# Shaping a minibinder against a Glaciecola STAS domain protein

Target sequence: MKPNPILKLPAELTISEVSEFKSEFIAYIDDNEEIILDGSEVNRIDTVGIQLLLSALMYVSKQKKSYIWHTPSSIIYQSVKQLGMKGFSF

Starting binder sequence: MSEEELEGLSPKEQRKVKRREFGAGFVYTIAAERGPEYEPDEELDKIKDPEKASVEEVKEIIKKAYEIAKEYGLKFGPSEENYNFVMELIDEQ

A model of the two together, with the target as the first chain:
Amino acid sequence: MKPNPILKLPAELTISEVSEFKSEFIAYIDDNEEIILDGSEVNRIDTVGIQLLLSALMYVSKQKKSYIWHTPSSIIYQSVKQLGMKGFSF
Amino acid sequence: MSEEELEGLSPKEQRKVKRREFGAGFVYTIAAERGPEYEPDEELDKIKDPEKASVEEVKEIIKKAYEIAKEYGLKFGPSEENYNFVMELIDEQ
């Protein structure tokens, strides 16, 4: 039995980090049927980082895959909660 | 808007402000990659302030930014799915 790898989000999800992490995130989603996210290190997110995250989770959904949070991020949760979004778990 | 100013608003008003900031982030990302040929400073101010721009004006600004991203094939340009999501959030105000 092989556990799926866990994708660890970077400490900062900002414009300086987004381009490189975007490629890693997409490749991870393409390569795995179960998406397991670790948000424990995230300590800063801006609107660019939220855009990346939502684009990636929509991509997961469009591929008819599921995702879970191994360790959620309270910073991401608070940022998204204030937007009033539904249909995504953070 | 600062976090302190935001906390002084009702939850409904906080949501409106945050959704506009999310839309501004969409435009900012495109402008940052495009560089000096697209400097939407006034548009960004309008997006962030409900008193300066209506929902319809904000949607038009975001649509134009997305068209610029598609035209120039930006490396970090947003996906159509992300664009649609941003537009839905703005429209739900």
């Amino acid at each position: 039995m092989k556990p799926n790898p866990i994708l660890k989000l970077p400490a900062e999800l900002t414009i300086s980090e987004v381009s490189e992490f975007k490629s890693e995130f997409i490749a991870y989603i393409d390569d795995n049927e179960e998406i397991i996210l670790d948000g424990s290190e995230v300590n800063r997110i801006d609107t660019v980082g939220i855009q990346l995250l939502l684009s990636a989770l929509m991509y997961v959904s469009k591929q008819k895959k599921s995702y879970i949070w191994h360790t959620p991020s309270s910073i991401i949760y608070q940022s998204v909660k204030q937007l009033g979004m539904k249909g995504f778990s953070f | 808007m600062s976090e302190e100013e935001l906390e002084g608003l009702s939850p409904k008003e906080q949501r409106k402000v945050k959704r506009r900031e999310f839309g501004a982030g969409f435009v900012y990302t495109i402008a940052a990659e495009r560089g000096p040929e697209y400097e939407p400073d006034e548009e960004l101010d309008k997006i962030k302030d409900p008193e300066k721009a209506s929902v319809e004006e904000v949607k038009e600004i975001i649509k134009k930014a997305y068209e610029i991203a598609k035209e120039y094939g930006l490396k970090f340009g947003p996906s159509e799915e992300n664009y649609n999501f941003v537009m839905e959030l703005i429209d739900e105000q």

The target was a STAS domain-containing protein from Glaciecola, possibly just one domain of it, and the binder was a 93-residue minibinder. The site centered on a helical stretch of the target from T47 to Y59, where polar Q51 and S55 lay among hydrophobic residues such as I50, L54 and M58. It also took in the target's K22, I26 and D30, and a segment from K81 to F88 where a helix gave way to a loop.

No experiment stands behind these structures or outcomes; all are computed predictions. In each round, a script applied one or more edits to the running best, beginning with a design that could not be placed reliably on the target.

## Helix 2 and the middle of the site

Round 1 tried F26H in the binder's helix 2, and the edit was predicted to be deleterious. It exchanged a hydrophobic ring for a smaller, more polar one. Neither version had a dependable pose, so contacts could not explain the difference, and the starting design stayed.

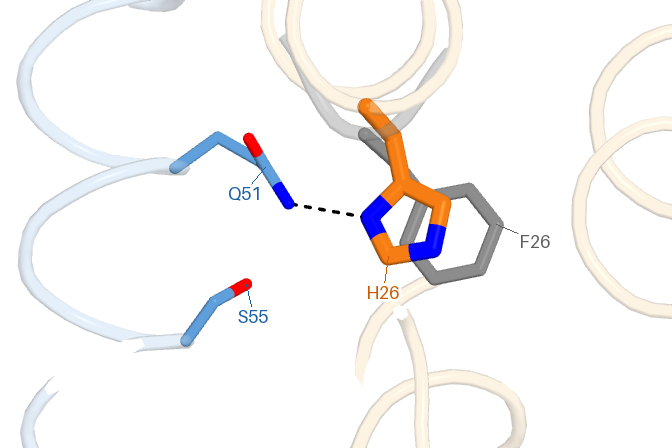
F26H near target Q51 and S55, with the old binder laid onto the new pose; the old side chain is gray, the new one orange and target residues blue. Dashes in these pictures mark polar contacts in a single prediction; the text goes by what most predictions agree on, which may be fewer bonds.

Round 2 made F22L, one turn earlier in the same helix. The calculation favored it, and it became the running best. The binder now settled into a credible pose, with L22 against target I50, Q51 and L83. Leucine kept the position hydrophobic while trimming its bulk, and may have fitted a space that the rigid phenyl ring could not.

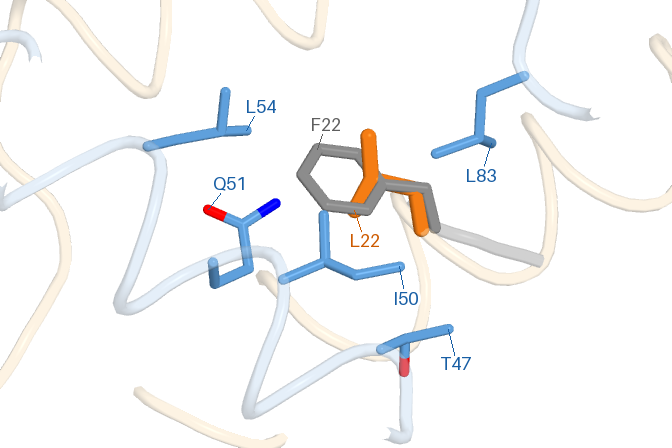
F22L among target T47, I50, Q51, L54 and L83.

## Helix 2 and the loop at position 76

Round 3 combined F76W, in a binder loop, with L89K in helix 5. The pair was strongly disfavored. Binder F76 had rested against target K22 and hydrogen-bonded to it through the backbone, while binder L89 had touched target M85. The variant had no reliable pose. Either a larger ring or a charge beside methionine could have been responsible.

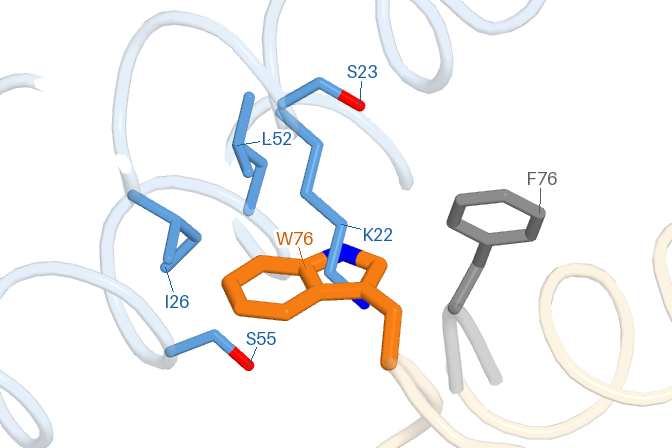
F76W laid onto the earlier pose, near target K22, I26, L52 and S55.

In round 4, F26N alone was predicted to be highly deleterious. The binder's ring had lain against target Q51, and with asparagine the docking became uncertain. Although glutamine is polar, its flat amide and methylene groups can pack against an aromatic face, which a short asparagine probably could not replace.

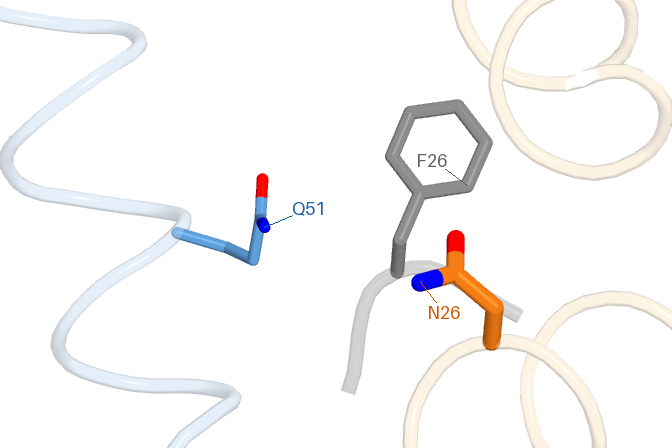
F26N beside target Q51, laid onto the earlier pose.

Round 5 brought K18H, L22A and T29P into helix 2, and the calculation came down heavily against them. Binder K18 had leaned on target Q82 and L83, binder L22 on target I50, Q51 and L83, and binder T29 had grazed target V48. No clear pose survived. Alanine removes most of leucine's packing surface and proline disrupts helices, so there were several plausible causes.

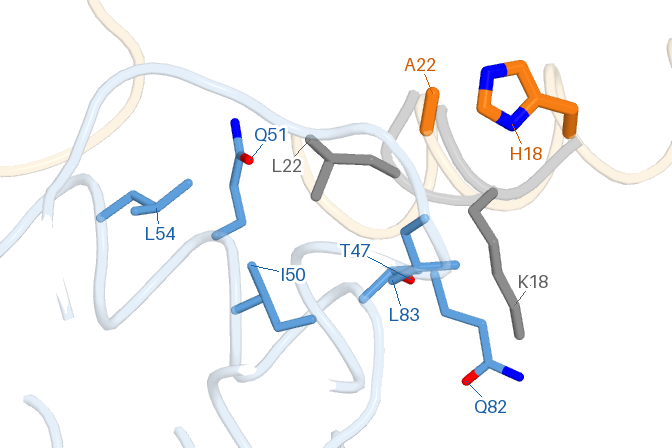
L22A and K18H with target I50, Q51, Q82 and L83.

Round 6 paired F26N with F76D and was strongly disfavored. It removed the rings that had met target Q51 and K22, leaving the binder's position unresolved. F26N had already done as much alone, so the aspartate could not be judged, except that offering the target's lysine an opposite charge brought no rescue.

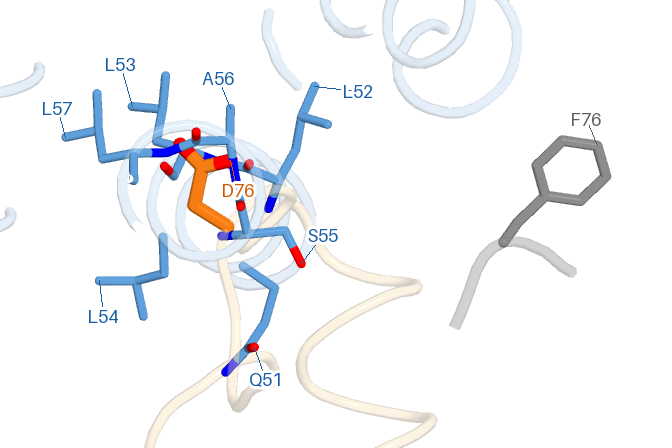
F76D laid onto the earlier pose, with target Q51 through L57.

Round 7 introduced E21R and F76M. Together they were predicted to be highly beneficial, and both entered the running best. Binder position 21 kept its backbone hydrogen bond to target T47. Binder M76 retained the contacts with target K22 and also reached target I26, S55, A56 and Y59. Next door, binder K75 gained a salt bridge to target D30 and packing against target Y59, while binder R19 stopped packing against target L83.

Flexible methionine may have slipped between the target's helices more easily than phenylalanine, drawing the loop in. The charge reversal at position 21 came with it, however, so neither edit could take sole credit.

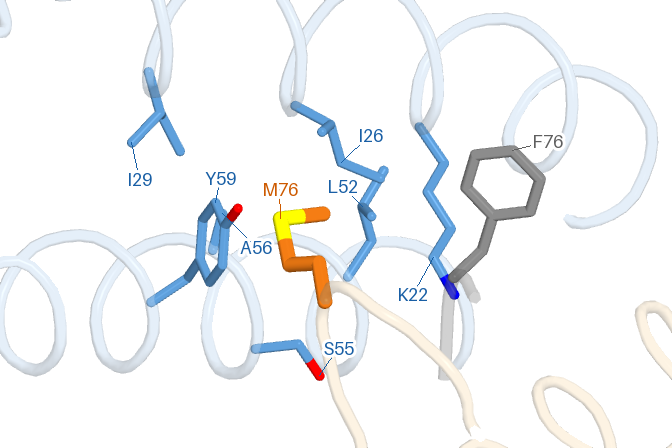
F76M among target K22, I26, S55, A56 and Y59, with the old binder laid onto the new pose.

## Charged side chains around the interface

Round 8 tested L22I, K75A and E81K, a set the calculation sharply disfavored. Binder L22 had met target I50 and Q51, binder K75 had bridged to target D30, and binder E81 had lain against target M58. Afterward the binder could not be placed with confidence. Alanine cannot form that salt bridge, and isoleucine branches closer to the backbone than leucine, but their effects could not be separated from the charge reversal.

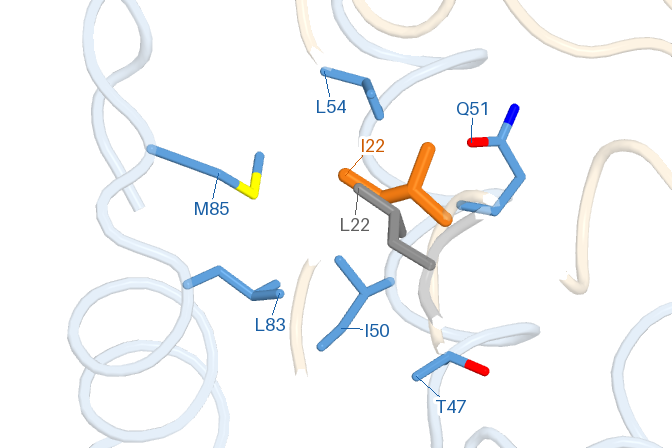
L22I laid onto the earlier pose, near target T47, I50, Q51 and L83.

Round 9 reversed two binder charges with R15E and K75E, and the predicted effect was severely deleterious. R15 had hydrogen-bonded to the target backbone at K81 and Q82, and K75 had paired with target D30. The variant lacked a trustworthy pose. Glutamate cannot donate hydrogen bonds to backbone carbonyls and would repel aspartate, so both contacts probably suffered.

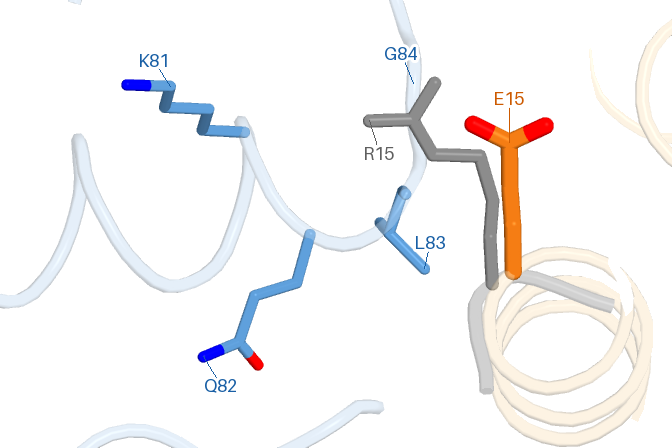
R15E with target K81, Q82, L83 and G84.

Round 10 made E71K in binder helix 4, which was predicted to be neutral and was not kept. Neither side chain held a lasting contact with the target, which probably explained the tolerance. The backbone hydrogen bond from binder M76 to target K22 disappeared at no evident cost.

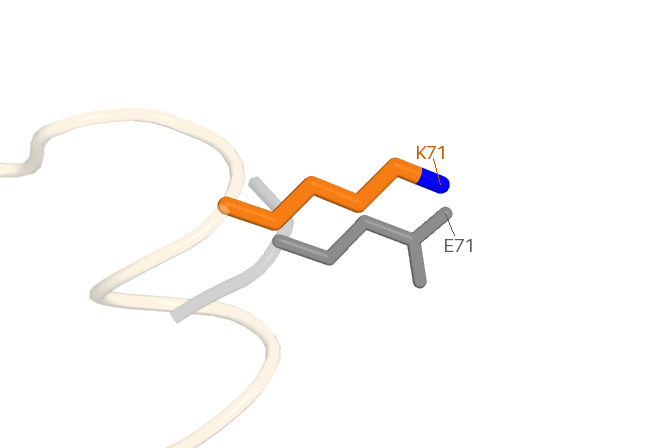
E71K, with no target residue close enough to draw.

## Along helix 2 and back to position 75

Round 11 shortened a helix 2 side chain with I30V. The calculation was essentially indifferent, and the running best stood. Neither residue engaged the target consistently, and although binder R19 regained its packing against target L83, that brought no clear advantage.

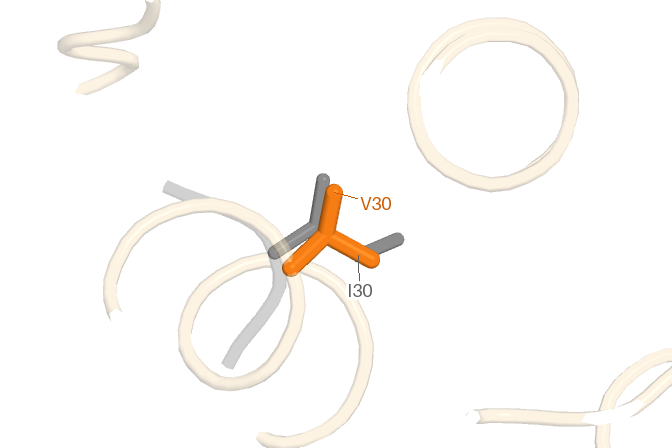
I30V, with no target residue within drawing range.

Round 12 installed three aromatic side chains through R21Y, Y28W and K75W, and was disfavored. Binder Y21 only brushed target T47, losing the backbone hydrogen bond, and binder W28 skimmed target I15 and V48 where tyrosine had packed. Binder W75 lay against target K22, I26 and Y59 but gave up the salt bridge to target D30. Binder M76 also lost its backbone hydrogen bond. The added ring surface apparently did not repay these losses.

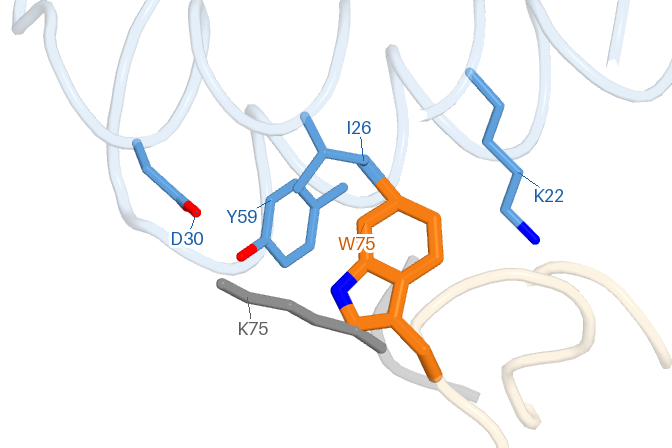
K75W with target K22, I26, D30 and Y59.

Round 13 tried G25R, which was predicted to be strongly deleterious. The binder's glycine had made glancing contact with target T47, V48 and Q51. With arginine the binder adopted a different pose, in which R25 hydrogen-bonded to the backbone of target G84 and touched target M85. The original arrangement probably left no room for a long side chain where helix 2 passed the target.

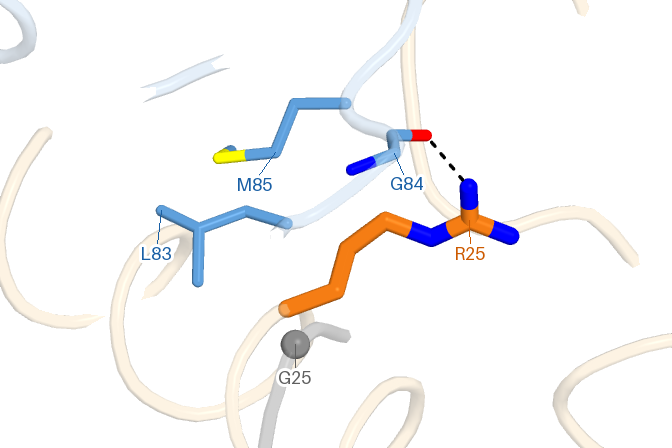
G25R near target L83, G84 and M85, with the old binder laid onto the new pose.

Round 14 grouped R15N, K75L and L89M, and the calculation disfavored them by a wide margin. The old residues had respectively engaged the target's K81 to G84 segment, its I26, D30 and Y59, and its M85. No convincing pose remained. Asparagine may have been too short to stand in for arginine, and leucine had no charge to offer target D30, though no edit was isolated.

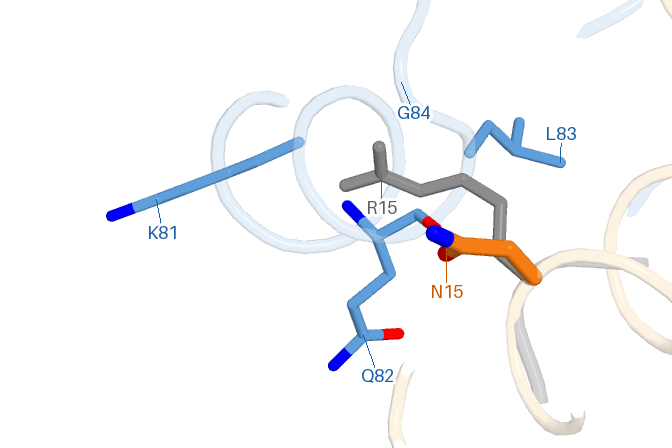
R15N laid onto the earlier pose, beside target K81 through G84.

## Helices 5 and 2 around target Q51

Round 15 combined I30V, R34K and N82E. The set was predicted to be highly beneficial and became the running best. Binder positions 30 and 34 had no persistent target contact before or after. In helix 5, binder E82 preserved asparagine's hydrogen bonds to target Q51 and S55 and its contact with target M58, while adding packing against target L54 and S55.

Helix 2 adjusted too. The backbone of binder G25 gained a hydrogen bond to target Q51, binder L22 reached target T47, and binder R19 packed against target L83. Binder R15 lost touch with target G84, and binder E33 lost a salt bridge to target K22. Glutamate's extra methylene offered a plausible explanation for the gain, especially as I30V alone had been neutral, but N82E was never tested by itself.

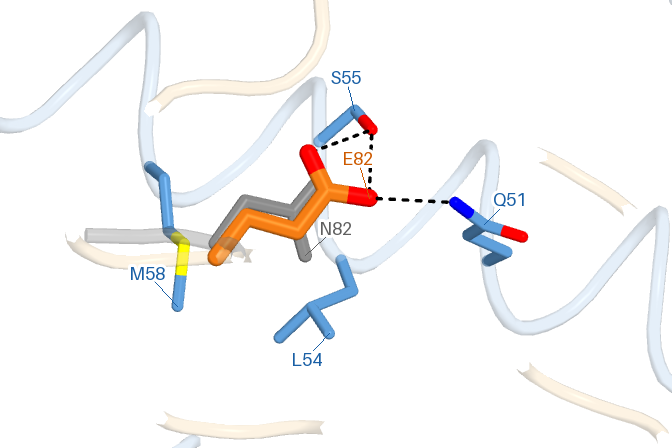
N82E with target Q51, L54, S55 and M58.

Round 16 applied L22Y, E81D and E82Q to the binder and was heavily disfavored. L22 had nestled against target T47, I50 and Q51, both glutamates had touched target M58, and E82 had hydrogen-bonded to target Q51 and S55. The variant's placement was uncertain. Tyrosine restored a ring where phenylalanine had fared poorly, although shortening one glutamate or neutralizing the other may also have mattered.

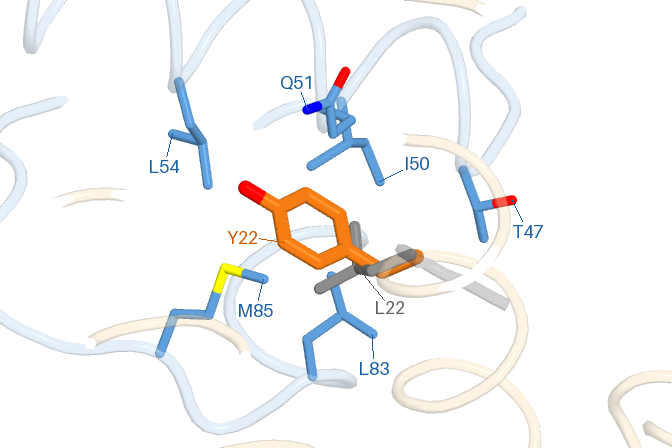
L22Y among target T47, I50, Q51, L54 and L83.

Round 17 shrank three binder side chains with R19T, L22V and L89A, a change predicted to be very deleterious. R19 had hydrogen-bonded to the backbone of target L83, L22 had sat against target T47, I50 and Q51, and L89 had met target M85. The binder no longer docked reliably, perhaps because the shorter replacements could not reach those partners.

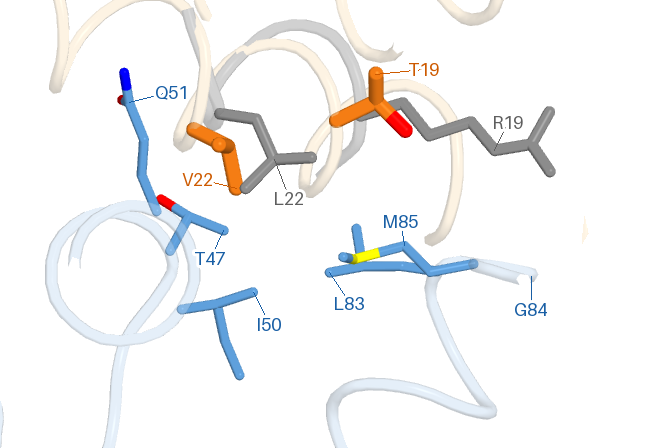
L22V and R19T laid onto the earlier pose, near target T47, I50, Q51 and L83.

Round 18 tried R15N, F26S and E81M, which the calculation strongly disfavored. Binder R15 had bonded to the target backbone at K81 and Q82, binder F26 had covered target Q51, and binder E81 had touched target M58. No dependable pose emerged. Losing the arginine and the ring echoed earlier rounds, but each edit's share remained unknown.

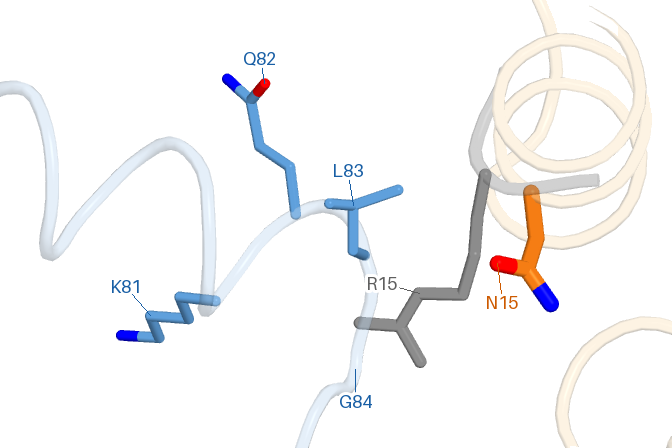
R15N with target K81, Q82, L83 and G84, laid onto the earlier pose.

## The interface as a whole

The overall best was the design from round 15, carrying E21R, F22L, I30V, R34K, F76M and N82E. The calculation favored it greatly over the start and modelled its interface with confidence.

Final binder sequence: MSEEELEGLSPKEQRKVKRRRLGAGFVYTVAAEKGPEYEPDEELDKIKDPEKASVEEVKEIIKKAYEIAKEYGLKMGPSEEEYNFVMELIDEQ

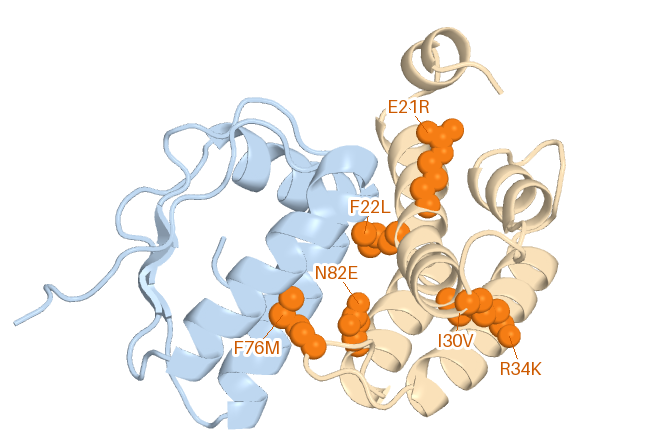
The final complex, with the target pale blue, the binder pale orange and side chains that differ from the start as orange spheres.

Along binder helix 2, the predictions favored a close fit around target Q51. The clearest evidence came from single edits: leucine over phenylalanine at position 22, glycine over arginine at 25, and phenylalanine over histidine or asparagine at 26. Binder R15 and R19 supplied long hydrogen-bond donors for the target backbone from K81 to L83, while binder Y28 covered target I15 and V48.

In the binder's loop, the favored combination was a positive K75 facing target D30 and a flexible, hydrophobic M76 reaching target I26, A56 and Y59. In helix 5, it was E82 accepting hydrogen bonds from target Q51 and S55. These preferences rested on grouped edits and were less certain. Binder F85, never edited, lay against target L54, M58, M85 and F88, with binder L89 also touching that M85.

The predictions argued against a ring or a long side chain where the binder had L22 or G25, and against a small polar residue at 26. They also disfavored every combination that shrank L22, replaced R15 or removed the positive charge at 75. The neutral edits lay away from the target, at binder positions 30 and 71.